User: The target is a BON domain-containing protein from Sinorhizobium, possibly just one domain of it: MILVTHDPSRQNCQGSDSASLIASVRCAIASEVPFDVTNLSYRVLGDSIVIEGNVVKRSDAELIHRIAEDIAGQGRVIMRVGGINH

The starting binder is a nanobody: EVQLVESGGGLVQAGGSLRLSCAASGRTFSIYAMGWFRQAPGKERTFVARIFWKAGITYYADSVKGRFTISRDNAKNTVYLQMNSLKPEDTAIYYCAARSYGYGYSPQDYWGQGTQVTVSS

Predicted complex (target, then binder):
Amino acid sequence: MILVTHDPSRQNCQGSDSASLIASVRCAIASEVPFDVTNLSYRVLGDSIVIEGNVVKRSDAELIHRIAEDIAGQGRVIMRVGGINH
Amino acid sequence: EVQLVESGGGLVQAGGSLRLSCAASGRTFSIYAMGWFRQAPGKERTFVARIFWKAGITYYADSVKGRFTISRDNAKNTVYLQMNSLKPEDTAIYYCAARSYGYGYSPQDYWGQGTQVTVSS
Repeated sequence: MILVTHDPSRQNCQGSDSASLIASVRCAIASEVPFDVTNLSYRVLGDSIVIEGNVVKRSDAELIHRIAEDIAGQGRVIMRVGGINH
Repeated sequence: EVQLVESGGGLVQAGGSLRLSCAASGRTFSIYAMGWFRQAPGKERTFVARIFWKAGITYYADSVKGRFTISRDNAKNTVYLQMNSLKPEDTAIYYCAARSYGYGYSPQDYWGQGTQVTVSS
């Protein structure tokens, strides 16, 4: 998709102009979840996106995972979050 | 807790246009995405389009790219599907869906009752 080069004034999403899958996933997670995700990092590993960081609640990790899969594709998200069972 | 009401379906000739609307009510502040799915007679329900509530990022099935546009009016808690260049293959019941989260609970999906779109040749 051709990027729309806007400079949004909002704090939660900078990546509306991105052709990058990672930027879309980061933007959606940062904008949509009701908790702080600024400690998460995102990288590509093969055909998958790896999300790393700390998440206290399993339900919060489940929401992050679902949003990322809605963008990246089912089975293409690896959650490597600390302190929580996987 | 979330209610979805679709409108805008109907009969249209091939090559025509139609705009669907889906109004959300109830616990709408927890919606993080809305979208459209469709089900043709005798087939499984398939994805059409999705929009994320705050980020505004859109995603389309390959079969509708370039012809359909999803959009959102935040003030009205409503999503729209603008369908252009309609084909008989687009004939289906179109369902609005919303993805939501509880107070720390797992994500939940909500569905509308569907609106019929019929594209005649």

Where does it sit?

Reply: It lies across two helical stretches of the target, Ser24 to Glu32 and Ser59 to Ile71, and nearby loops. All structures and binding outcomes here are computed, not measured. Numbering runs sequentially along each chain rather than by an antibody scheme, and the starting nanobody is the first baseline.

User: What do Y32R and F52M do together?

Reply: The modelled interface deteriorates sharply. Tyr32 in CDR1 rests against the target's Glu32, Leu63 and Ile67, and Phe52 in CDR2 against its Ala28, Glu32, Ile67 and Ile71. The mutant has no reliable pose. Flexible chains probably cover this largely nonpolar surface less well than rings.

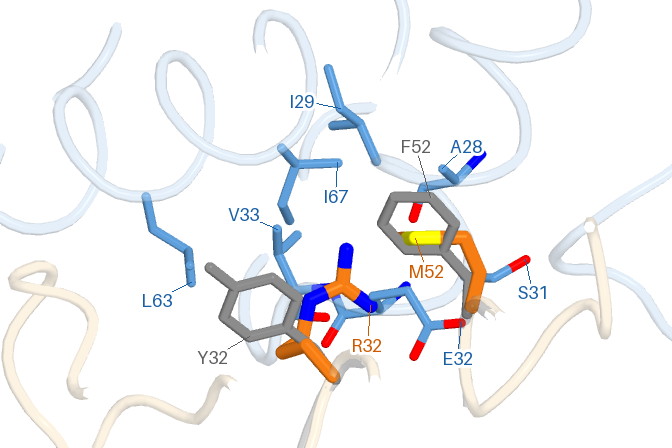
Y32R and F52M overlaid on the baseline pose near target Glu32, Leu63 and Ile67, with old side chains gray, new ones orange and target residues blue. Each close-up shows one of several predicted models, with close polar atoms joined by dashes; the text goes by what most predictions agree on, which may be fewer bonds.

User: And Y59W, in CDR2?

Reply: It is a poorer predicted binder. Tyr59 only grazes the target's Ile71, yet tryptophan leaves the placement uncertain. So light a contact does not explain the loss.

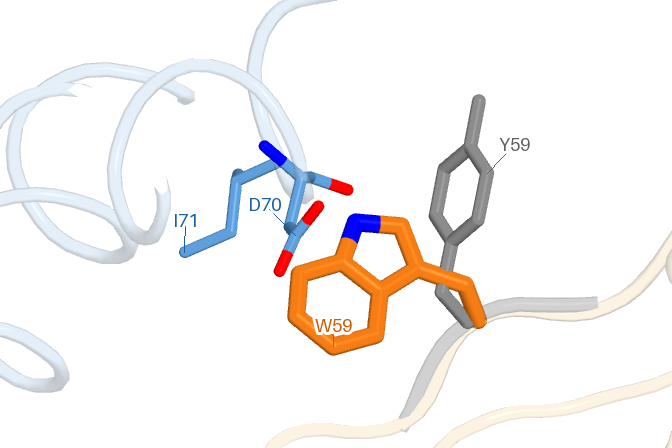
Y59W overlaid on the baseline pose beside target Asp70 and Ile71.

User: What about F52W with D109F?

Reply: Predicted affinity decreases, and no dependable pose emerges. Tryptophan may be too bulky for Phe52's place between the helices, while phenylalanine cannot keep the salt bridge from CDR3's Asp109 to target Arg66. Either could be responsible.

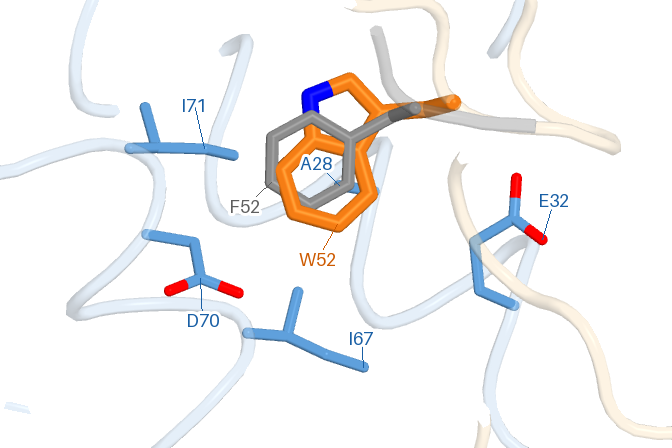
F52W among target Ala28, Glu32, Ile67 and Ile71.

User: How do W53I and I57N fare?

Reply: The modelled interface improves, making this mutant the baseline. In CDR2, Ile53 keeps Trp53's backbone hydrogen bond to target Glu32, which needs no particular side chain. Ile57 lies against target Ser24, whereas Asn57 just brushes Ser24 and Cys13. These contacts do not explain the gain.

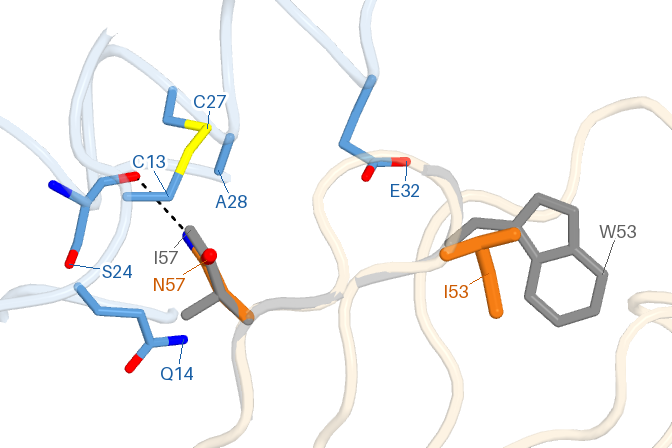
W53I and I57N near target Cys13, Ser24 and Glu32.

User: What happens with Y101V and P107E in CDR3?

Reply: This mutant is expected to be a much weaker binder, with no trustworthy pose. Tyr101 covers the target's Pro34 and Leu63, and Pro107 meets its Leu63 and Arg66. Valine has less reach, and glutamate replaces a rigid ring with a charge near target Glu62; both may hurt.

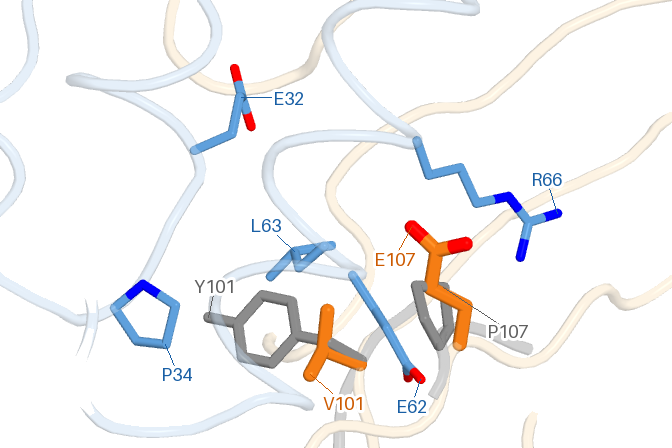
Y101V and P107E overlaid on the baseline pose near target Pro34, Glu62, Leu63 and Arg66.

User: And F52Y?

Reply: Predicted affinity falls steeply. One added hydroxyl is enough to leave the pose unresolved. Phe52's surroundings, including target Ala28, Ile67 and Ile71, probably offer too little room or no hydrogen-bond partner for it.

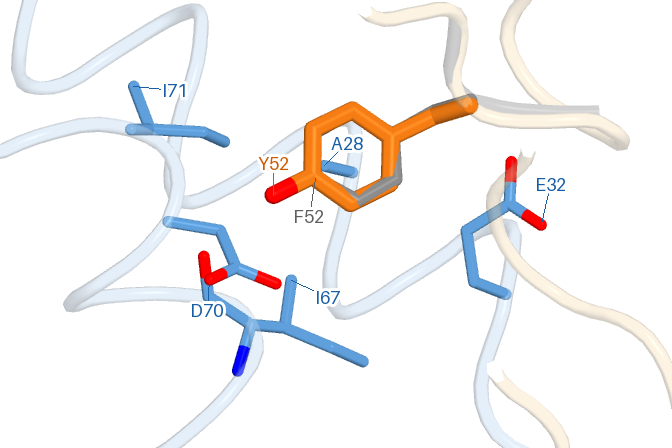
F52Y overlaid on the baseline pose among target Ala28, Ile67 and Ile71.

User: What does Y101L do?

Reply: It is predicted to weaken binding greatly, and the nanobody finds no convincing position. Leucine is hydrophobic too, so target Pro34 and Leu63 seem to need more than that, perhaps tyrosine's reach and flat face.

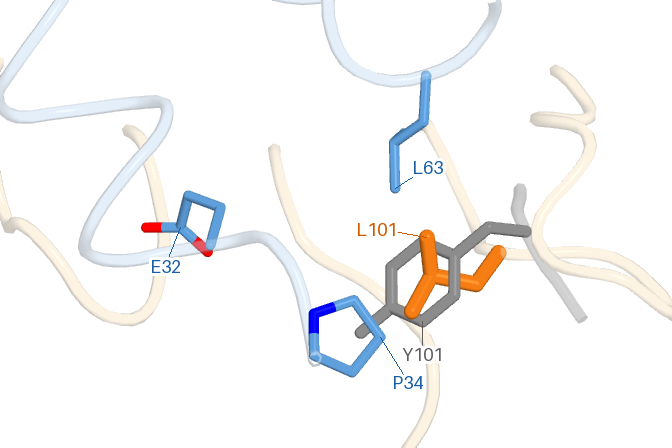
Y101L beside target Glu32, Pro34 and Leu63.

User: How about Y32I with R99K?

Reply: The result is a far poorer predicted binder without a reliable pose. The Tyr32 ring is gone, as is CDR3's Arg99, which forms a salt bridge with target Asp70 despite the like charge of target Arg66 nearby. Lysine keeps the charge but not the shape, though its effect is not isolated.

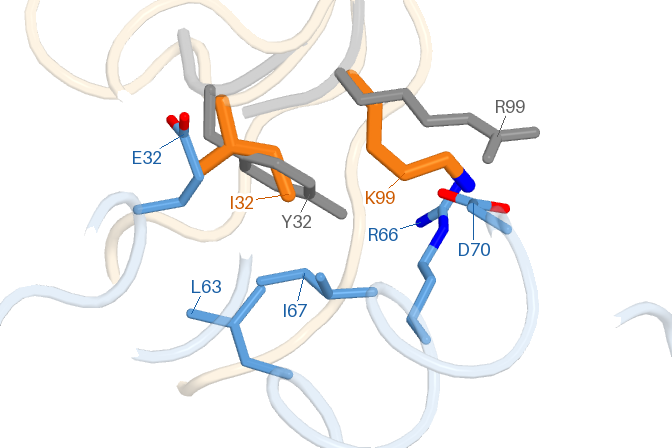
Y32I and R99K overlaid on the baseline pose near target Leu63, Arg66, Ile67 and Asp70.

User: And Y32Q alone?

Reply: The modelled interface deteriorates severely, leaving the pose in doubt. Like arginine and isoleucine, glutamine lacks a broad ring to lay over target Leu63 and Ile67, a plausible common cause.

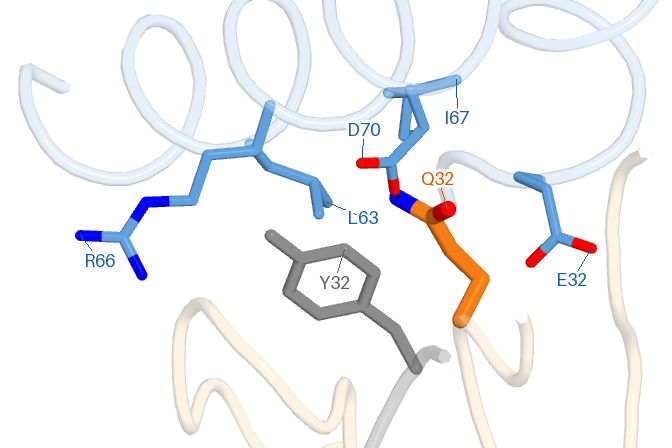
Y32Q near target Glu32, Leu63 and Ile67.

User: What about S106T in CDR3?

Reply: Predicted affinity decreases. Ser106 skims the target's Glu62, and Thr106 skims its Ser59 instead. The added methyl may disturb the loop, but these faint contacts give no clear reason.

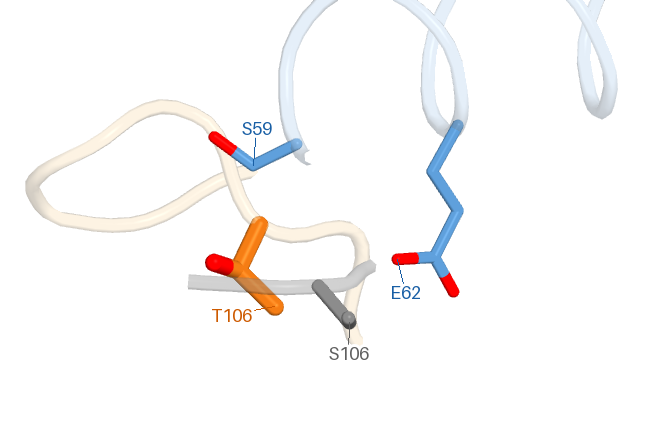
S106T beside target Ser59 and Glu62.

User: What do Y105T and P107W do?

Reply: They are predicted to weaken binding substantially, and no clear pose remains. Tyr105 in CDR3 hardly meets target Ser59, while Pro107 nestles against target Leu63 and Arg66. Losing proline's compact rigidity would fit both mutants at 107, but each carries a second mutation.

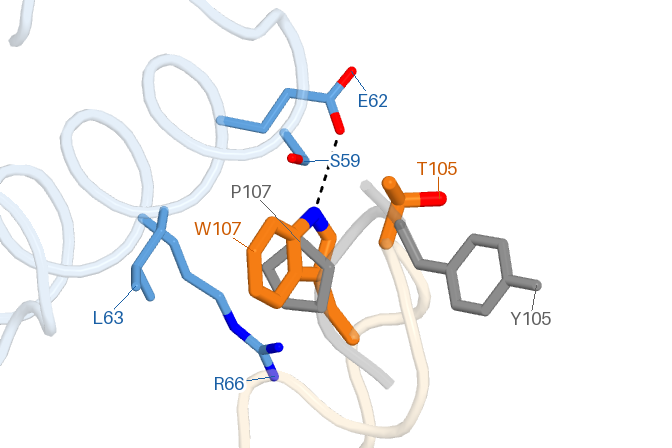
Y105T and P107W near target Ser59, Leu63 and Arg66.

User: And R99Y with D109K?

Reply: The mutant is expected to be a far weaker binder and cannot be placed with confidence. Neither new residue can keep its predecessor's salt bridge, to target Asp70 and Arg66 respectively, and Lys109 may repel Arg66.

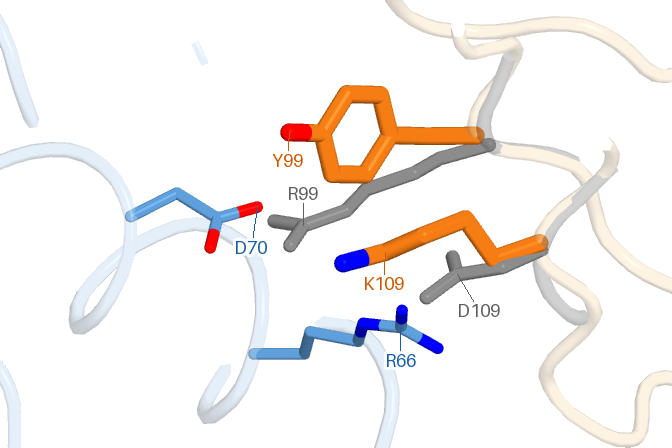
R99Y and D109K overlaid on the baseline pose beside target Arg66 and Asp70.

User: How does G104D fare?

Reply: Predicted affinity increases greatly, and this becomes the baseline. Gly104 in CDR3 only brushes target Ser59, whereas Asp104 makes backbone hydrogen bonds to the target's Lys57 and Ser59. Aspartate may steady the loop, and its charge suits the nearby lysine. Elsewhere, the binder's Ala55 gains packing against target Cys13 and Ala28, while its Arg50 loses a hydrogen bond to the backbone of target Asp70.

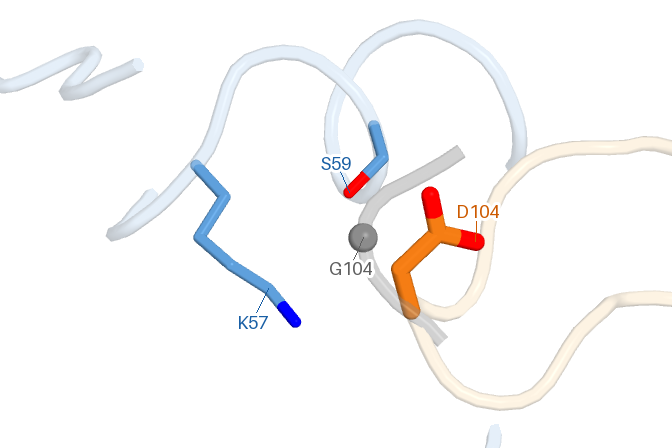
G104D beside target Lys57 and Ser59.

User: What about D109W?

Reply: It makes a poorer predicted binder. The salt bridge to target Arg66 disappears, tryptophan finds no lasting contact, and the pose shifts. The binder's Arg50 regains its hydrogen bond, but its Ala55 leaves target Ala28. This suggests the charge pair helps position the nanobody.

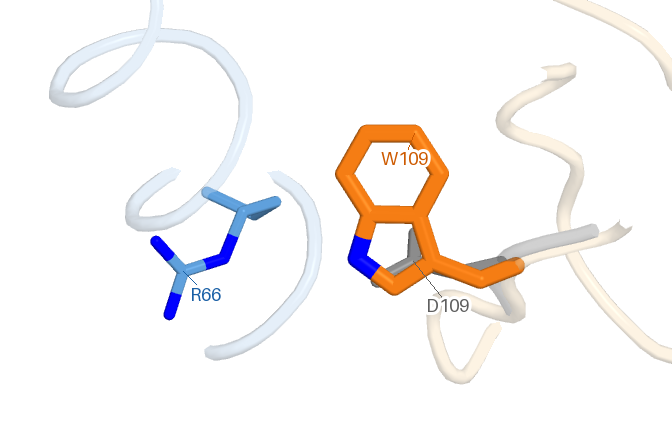
D109W near target Arg66.

User: And Y105I with S106D?

Reply: The modelled interface deteriorates. In this baseline Tyr105 lies against target Pro34 and Phe35, whereas Ile105 merely grazes target Ser59. Asp106 trades serine's faint Ser59 contact for packing against target Glu62, a like charge. The pose moves, and Asp104 exchanges both backbone hydrogen bonds for a salt bridge to target Lys57, evidently too little compensation.

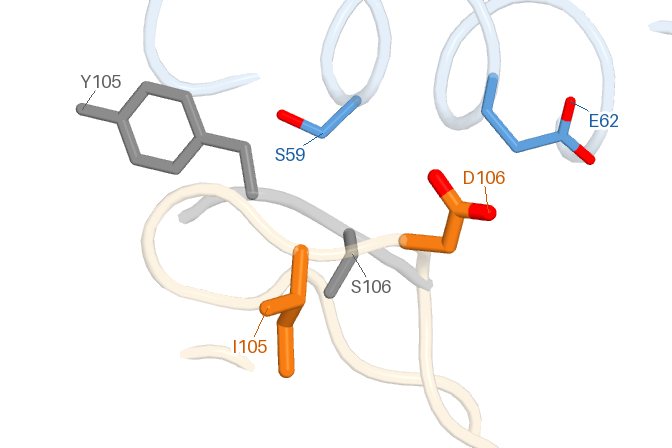
Y105I and S106D near target Ser59 and Glu62, with the old binder overlaid on the new pose.

User: What do N57Q and Y105F do?

Reply: Together they are predicted to strengthen binding, and both are kept. Asn57 touches target Cys13, while the longer Gln57 packs against Cys13 and Ser24 and hydrogen-bonds to their backbones. Phe105 preserves the packing on target Pro34 and Phe35 without a hydroxyl. The new bonds are a plausible cause, but neither mutation appears alone.

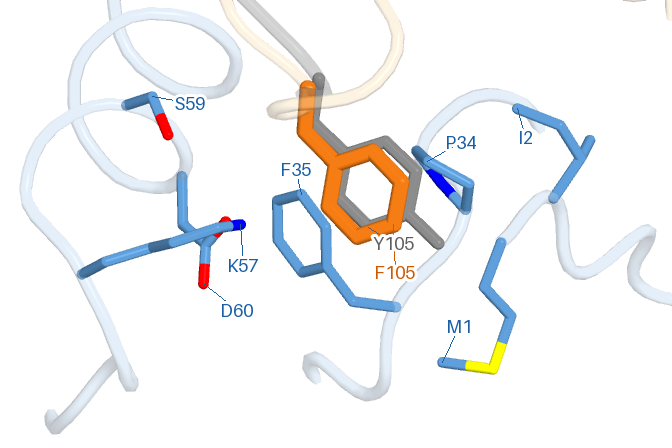
Y105F beside target Pro34 and Phe35.

User: Which design comes out best?

Reply: That last mutant, carrying W53I, I57Q, G104D and Y105F relative to the start. It is a far better predicted binder, with a confidently modelled interface: EVQLVESGGGLVQAGGSLRLSCAASGRTFSIYAMGWFRQAPGKERTFVARIFIKAGQTYYADSVKGRFTISRDNAKNTVYLQMNSLKPEDTAIYYCAARSYGYDFSPQDYWGQGTQVTVSS

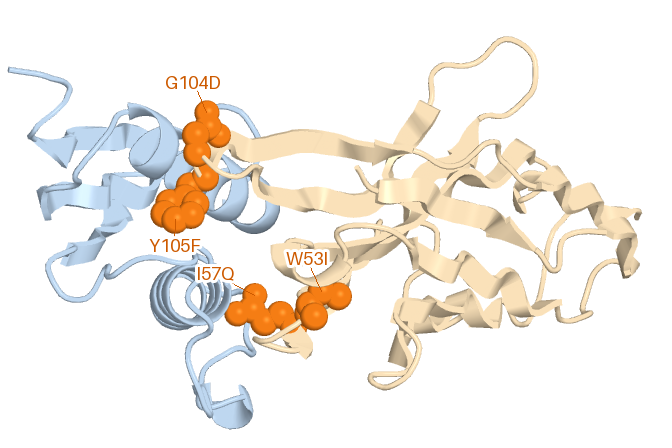
The final complex, with the target pale blue, the binder pale orange and side chains that differ from the start as orange spheres.

User: So what does this target want from a binder?

Reply: The predictions favor rings over its nonpolar surface: Tyr32 on target Leu63 and Ile67, Phe52 between target Ala28 and Ile71, Tyr101 on target Pro34 and Leu63, and probably Phe105 on target Pro34 and Phe35, with compact Pro107 alongside.

Around these they favor complementary charges, with Arg50 and Arg99 facing target Asp70 and Asp109 facing target Arg66. The backbone of binder residues 53 to 55 hydrogen-bonds to target Glu32, Gln57 reaches the backbone of target Cys13 and Ser24, and Asp104, the clearest single gain, bonds through its backbone to target Ser59.

They disfavor removing the rings at binder positions 32 and 101, adding a hydroxyl at 52, enlarging Tyr59 or Ser106, and breaking the salt bridge at 109.